Reshaping a nanobody against a bacterial GCN5-related N-acetyltransferase

The target, a bacterial GCN5-related N-acetyltransferase: MPLTWREATAADLPLLAEWNHQLIRDEGHRNAMTVPELIERMQGWLRAEYQAIVFCAAGEPVAYALYRHDDESLYLRQFFVRRDRRRLGLGRAAITALRHEIWPQETRLTLDVLCGNTAGIAFWHAVGYRDYCLTLEIPPA

The starting binder, a 113-residue nanobody: QVQLQESGGGLVQPGGSLRLSCAASGTGSGLYYAGWYRQAPGKERELVASISRSGSTLYAESVEGRFTISRDNVKNTLYLQMNSLKPEDTAMYYCRDIGRNSWGQGTQVTVSS

Here is the predicted structure of the unmutated complex.
């Protein structure tokens, strides 16, 4: 089934925040925000510099991408495929749509992935991202 | 840095038609994912229609069947053909390069007797 897509609206916020809550858990982020708090954060982002695309298959939402334009790059902050729709090639198809139909081709594409997220790293390499730099930290005392 | 210039707005009677144009400049690759939005006084800006680079379209339910979005990739121009206009269509209409998140300044459409 081919993907369709549309820009997210305020009506999508509950869905996107629920998926963001799942994404935080899937990737092991230390983020304790509740779904209502994630709704407020997402709303603030979409009112400012972020955009979100909702991907649909057979009229049903199956994935989203949240991104922003930086000065010289397009930064992908969140990407989530509905848990019951994974391993069907939808993630690759969504990135293909972003790269060929939605995002301008002259723009450098960037993202961050946690070092421990080996499956995520493998996915991003498979769709064409490659390592550029590392962020290193000294945690606070 | 893309620059967007709308034109074609104006005053029209109910049932009439207008064609909006949006000329894009300042980019060598042209428009990608683009659309028309509108904002009536006291309301939030809403999507009217969008069109992908390859020509796939999406319409707001309130305008489907009456409005047609199209694009000319040689001229880097986005169009909105508005037929069977209603007073509820009165708004400032904005062109947007969604792929670059860039907006035009808008063109006013007023539908009144």
């Amino acid at each position: 089934m081919p993907l369709t897509w549309r820009e997210a609206t305020a009506a999508d916020l509950p869905l996107l925040a629920e998926w963001n809550h799942q994404l935080i858990r899937d990737e092991g982020h230390r983020n304790a925000m509740t779904v209502p708090e994630l709704i407020e954060r997402m709303q603030g982002w979409l009112r400012a510099e972020y955009q979100a695309i909702v991907f649909c298959a057979a009229g049903e939402p199956v994935a989203y991408a949240l991104y922003r334009h930086d000065d010289e790059s397009l930064y992908l902050r969140q990407f989530f495929v509905r848990r019951d729709r994974r391993r069907l090639g939808l993630g690759r198809a969504a990135i293909t749509a972003l790269r060929h139909e939605i995002w301008p081709q002259e723009t450098r594409l960037t993202l961050d992935v946690l070092c421990g997220n080996t499956a995520g790293i493998a996915f991003w390499h498979a769709v064409g991202y490659r390592d550029y730099c590392l962020t290193l930290e000294i945690p606070p005392a | 840095q893309v620059q967007l210039q709308e034109s074609g707005g104006g005053l029209v009677q109910p049932g009439g038609s207008l064609r909006l144009s949006c000329a894009a400049s300042g980019t060598g690759s042209g428009l990608y994912y683009a659309g028309w939005y509108r904002q009536a006084p006291g309301k939030e800006r809403e999507l009217v229609a969008s069109i992908s680079r390859s020509g796939s379209t999406l319409y707001a339910e309130s305008v489907e069947g009456r409005f047609t979005i199209s694009r000319d990739n040689v001229k880097n121009t986005l169009y909105l053909q508005m037929n069977s206009l209603k007073p509820e269509d009165t708004a400032m209409y904005y062109c947007r390069d969604i792929g670059r998140n860039s907006w035009g300044q808008g063109t006013q459409v007023t539908v009144s007797s």

The site on the target combines strand residues, including Trp5, Glu7, Gln51 and His69, with a helix end and loop running from His100 to Glu106. Both chains are numbered sequentially, not by an antibody scheme. All structures and effects described here are a structural model's predictions, plausible but unverified. Each trial modifies the parent, the best design so far.

Trial 1, A34V/R53Y/S56G, is predicted to enhance affinity. In CDR2, Arg53 rests against the target's Glu101; Tyr53 keeps that contact and adds a hydrogen bond from its backbone. Positions 34 and 56 make no lasting target contact before or after. The binder's Ser29 gains bonds to the target's Gln105 and Glu106, while its Tyr32 loses one to Gln105. Credit cannot be divided, and all three substitutions carry forward.

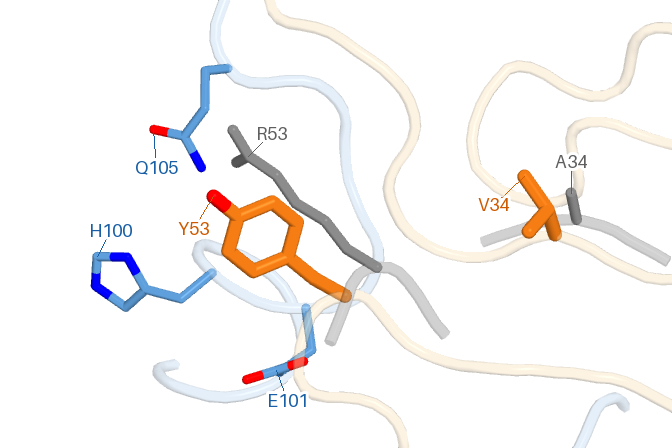
R53Y and A34V with target His100, Glu101 and Gln105; old side chains are gray, new ones orange and target residues blue. Throughout, dashed lines are the polar contacts of just the one model drawn; the text counts only contacts that most of the models share.

In trial 2, T27Y/G99S appears to compromise predicted binding. Tyr27 loses threonine's faint contact with the target's Glu106. Ser99 adds a bond to the target's Ile102 backbone and touches Pro104, but the binder's Ser29 gives up its recent gains. That trade may explain the decline, and the parent stays.

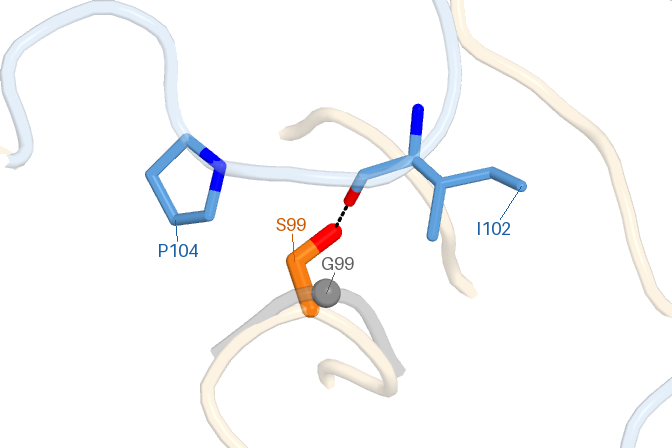
G99S with target Ile102 and Pro104.

Trial 3, Y32R/R96K, is likely an improvement. Tyr32 lies along the target from His100 to Gln105. Arg32 covers less of that stretch but hydrogen-bonds to the His100 backbone, plausibly because exposed carbonyls at a helix end suit a positive side chain. Lys96 preserves arginine's salt bridge to the target's Glu7, and the binder's Ser52 gains a bond to Trp5. Both substitutions join the parent.

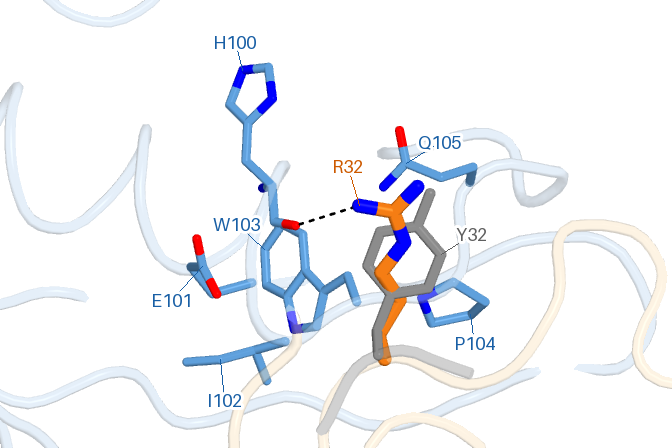
Y32R with the target stretch from His100 to Gln105.

The model suggests that trial 4, T27Y/Y53T, leaves affinity far lower than before. Tyr27 again finds no stable partner. Thr53 only grazes the target's His100 and Glu101, losing the packing and backbone bond that Tyr53 makes with Glu101. A short, branched side chain may fit this surface poorly. Neither change is kept.

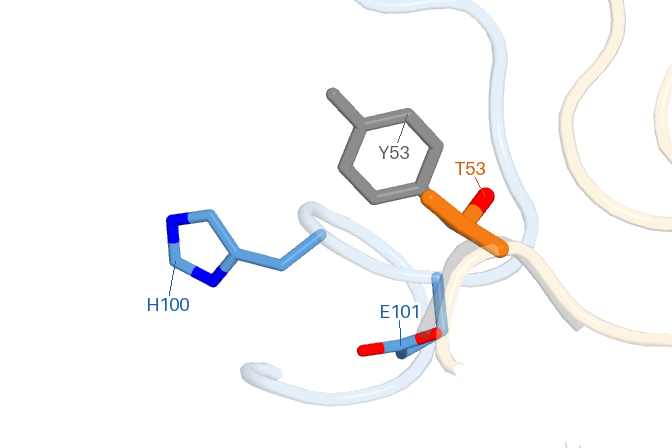
Y53T with target His100 and Glu101.

In trial 5, G28S/I98Q makes for a much worse predicted binder and is dropped. Position 28 skims the target's Glu106 either way. Gln98 retains isoleucine's contacts and adds a hydrogen bond to the target's Glu7, while the binder's Ser29 and Ser52 each lose a bond and Ser52 gains another. These contacts do not readily explain so large a fall, though burying a polar amide could be costly.

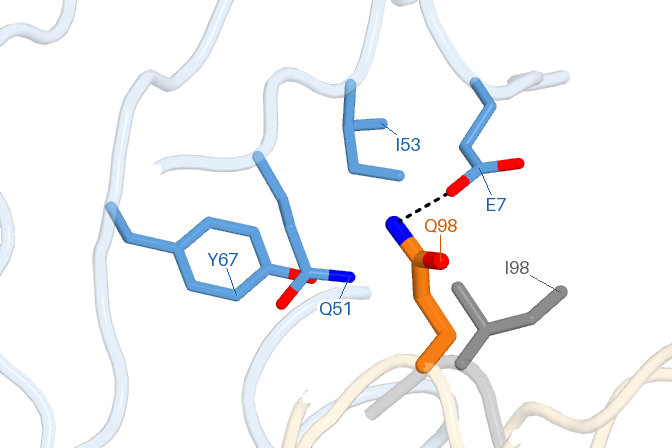
I98Q with target Glu7, Gln51, Ile53 and Tyr67.

The trial 6 mutant, S29Y/R32Q/S52K, is computed to be strongly affinity-reducing. In the parent, these positions bond to the target's Gln105 and Glu106, His100, and Trp5, respectively. The variant cannot be placed reliably, so its contacts are unknown. Replacing two serines with large residues may crowd the interface. The parent stands.

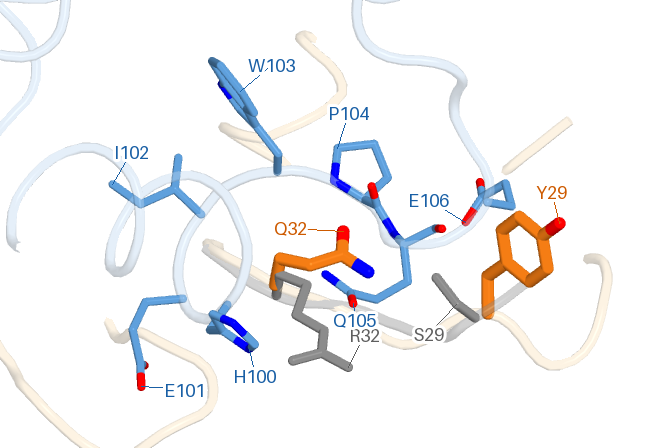
R32Q and S29Y laid onto the parent's pose, with target His100 through Glu106.

Trial 7, G28S/S29G/Y53K, is predicted to reduce affinity sharply. Without its hydroxyl, Gly29 no longer holds the target's Gln105 and Glu106, although Ser28 now leans on Glu106. Lys53 touches the target's Glu101 but loses the backbone bond and forms no salt bridge, despite the opposite charges. All three are discarded.

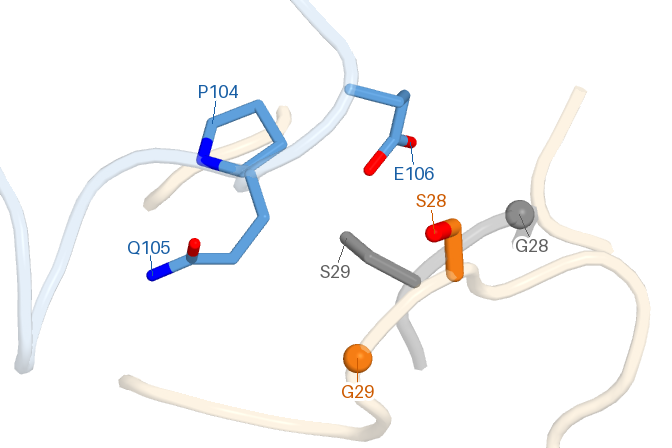
S29G and G28S with target Pro104, Gln105 and Glu106.

In trial 8, L58M/R100K appears to weaken modelled binding severely. Met58 sits more firmly on the target's Arg6 than leucine does. Lys100 still touches the target's Pro104 but loses arginine's salt bridge to Glu106, and the binder's Ser29 loses its hydrogen bonds to the same loop. Arginine's reach and broad charged tip may matter more than charge alone. The parent is unchanged.

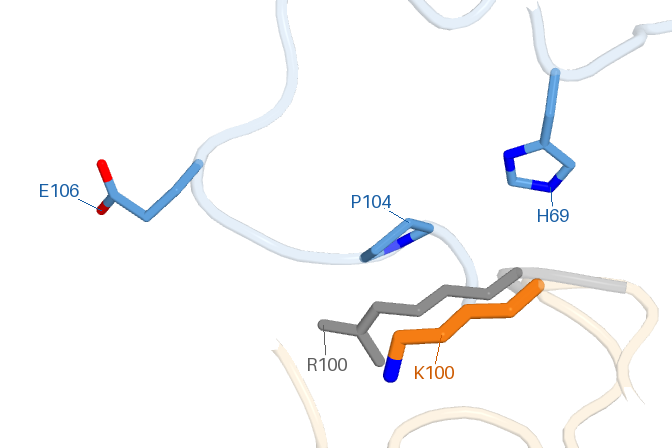
R100K with target His69, Pro104 and Glu106.

Trial 9, Y33R/S54R, is likely a major setback. The parent's Tyr33 lies against a hydrophobic patch formed by the target's Trp5, Ile53 and Ile102, while its Ser54 bonds to Glu101 through both backbone and side chain. No dependable pose emerges for the variant, which is set aside. Charge against that patch, or bulk at position 54, could be responsible.

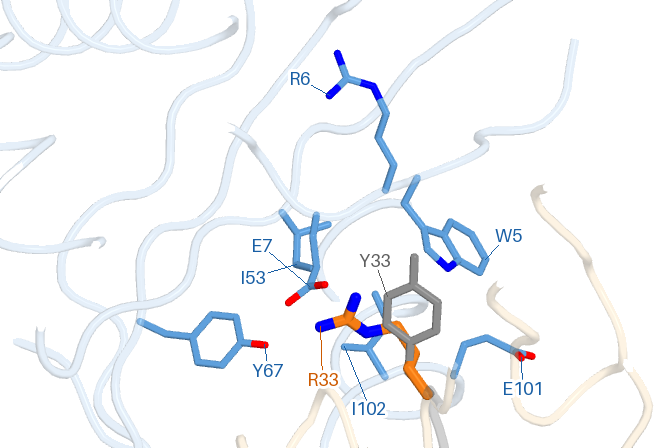
Y33R laid onto the parent's pose, with target residues including Trp5, Ile53 and Ile102.

The model suggests that trial 10, Y33G/S52G, leaves affinity higher than before. Gly33 gives up the ring's hydrophobic packing and forms backbone-to-backbone hydrogen bonds with the target's Glu101 and Ile102. Gly52 loses serine's bond to the target's Trp5, but neighboring Tyr53 gains a main-chain bond with Glu101 and contact with His100. Removing side chains probably lets the two backbones approach more closely. Both glycines carry forward.

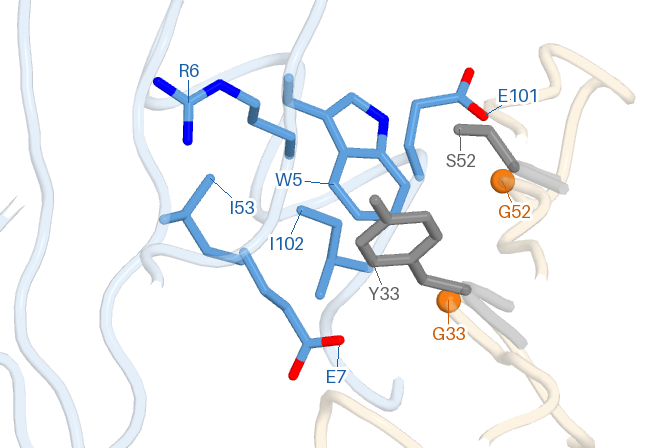
Y33G and S52G with target residues including Trp5, Glu101 and Ile102.

In trial 11, Y53P/G99N makes for a far worse predicted binder, with no trustworthy pose. Proline lacks the amide hydrogen that Tyr53 may use in bonding to the target's Glu101. Gly99 lies just within reach of the target's Tyr67, Ile102 and Trp103, where asparagine might not fit. Neither is retained.

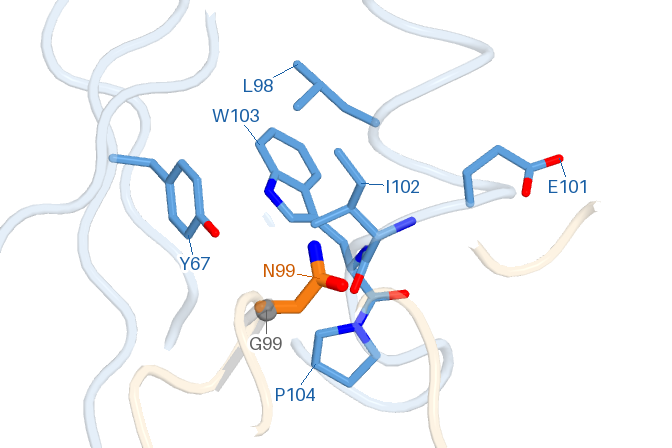
G99N laid onto the parent's pose, with target residues including Tyr67, Ile102 and Trp103.

The trial 12 mutant, Y53R/R100Y, is classed by the model as affinity-reducing. Arg53 preserves tyrosine's contacts with the target's His100 and Glu101. Tyr100 keeps arginine's packing but replaces the salt bridge to the target's Glu106 with a hydrogen bond, and the binder's Gly33 loses its bond to Ile102. The missing charge pair is a plausible cause, and the parent stays.

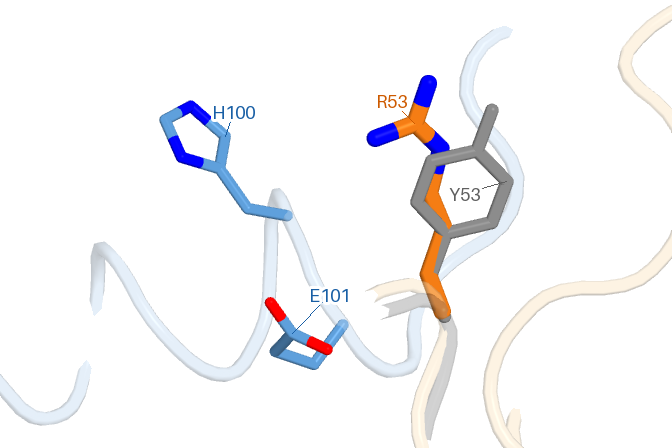
Y53R with target His100 and Glu101.

Trial 13, R32K/G33S/Y53N, is predicted to lower affinity greatly. Lys32 bonds to the target's backbone at Arg99 and Trp103 instead of His100. Ser33 touches the target's Trp5 but loses the Ile102 bond, while Asn53 gains a bond to His100 and loses the backbone pairing with Glu101. Even a small side chain at 33 may disturb the close fit, though its effect is not isolated. None is kept.

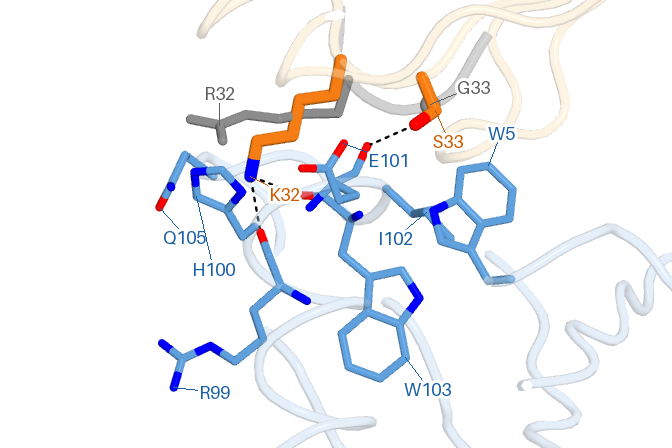
R32K and G33S with target residues including Trp5 and Arg99 through Trp103.

In trial 14, S29Y/Y53T appears to compromise computed binding badly. Tyr29 rests on the target's Gln105 and Glu106 without any of serine's hydrogen bonds. Thr53 offers its hydroxyl to the target's His100 and Glu101 backbone, but its own main-chain pairing with Glu101 disappears, as does Gly33's with Ile102. The new contacts seem poor compensation, and the pair is dropped.

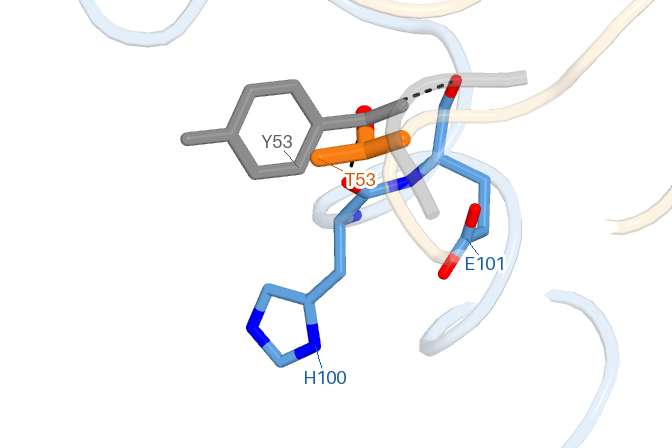
Y53T beside target His100 and Glu101.

Trial 15, S29N/R32F/G52H, is likely a large setback, leaving the parent in place. Its pose is too uncertain to interpret. Phenylalanine cannot reproduce arginine's side-chain bond to the target's His100, asparagine may upset serine's bonds to Gln105 and Glu106, and histidine adds bulk where glycine barely meets Trp5.

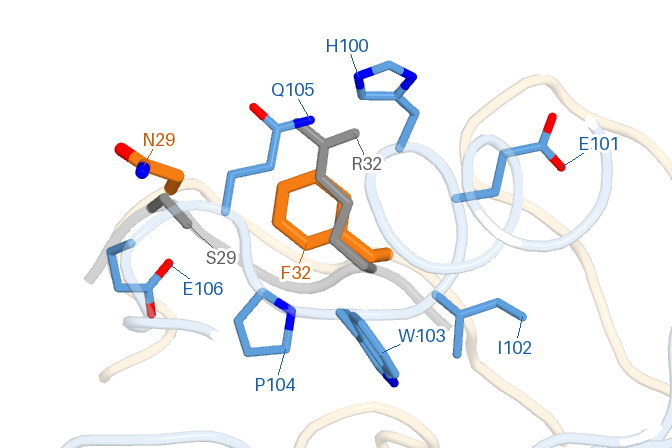
R32F and S29N with target His100 through Glu106.

The best design comes from trial 10, carries Y32R/Y33G/A34V/S52G/R53Y/S56G/R96K, and is predicted to be far better than the start: QVQLQESGGGLVQPGGSLRLSCAASGTGSGLRGVGWYRQAPGKERELVASIGYSGGTLYAESVEGRFTISRDNVKNTLYLQMNSLKPEDTAMYYCKDIGRNSWGQGTQVTVSS

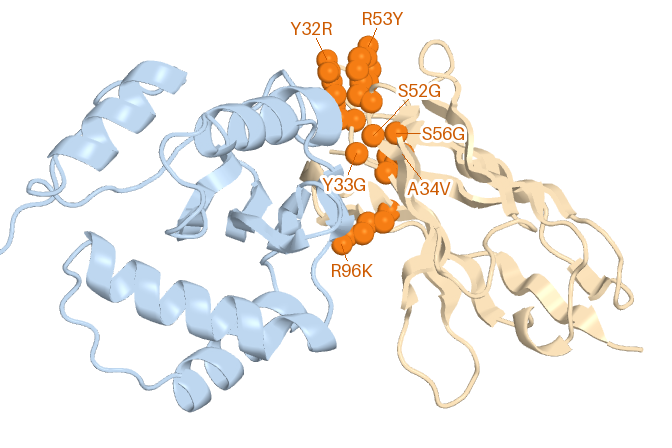
The whole final complex, with the target pale blue, the binder pale orange and side chains that differ from the start as orange spheres.

The predictions favor a binder whose backbone lies close to the target's Glu101 and Ile102. On the binder, that means glycines at 33 and 52, tyrosine at 53 for packing, serine at 54 to bond with Glu101, and arginine at 32 to reach the helix end. The target's Glu106 is best served by the binder's small, hydrogen-bonding Ser29 and its salt-bridging Arg100. The target's Glu7 pairs with a positive residue at binder position 96, supported by Tyr37 and the nonpolar Ile98.

The predictions disfavor bulk at binder positions 29, 52, 54 and 99, charge at 33, short side chains or proline at 53, a polar residue at 98, and even lysine in place of Arg100. Because every substitution comes with others, these preferences remain inferences. Overall, the modelled designs fare best when they preserve the hydrogen bonds along the target's helix end and loop, which new contacts elsewhere seldom make up for.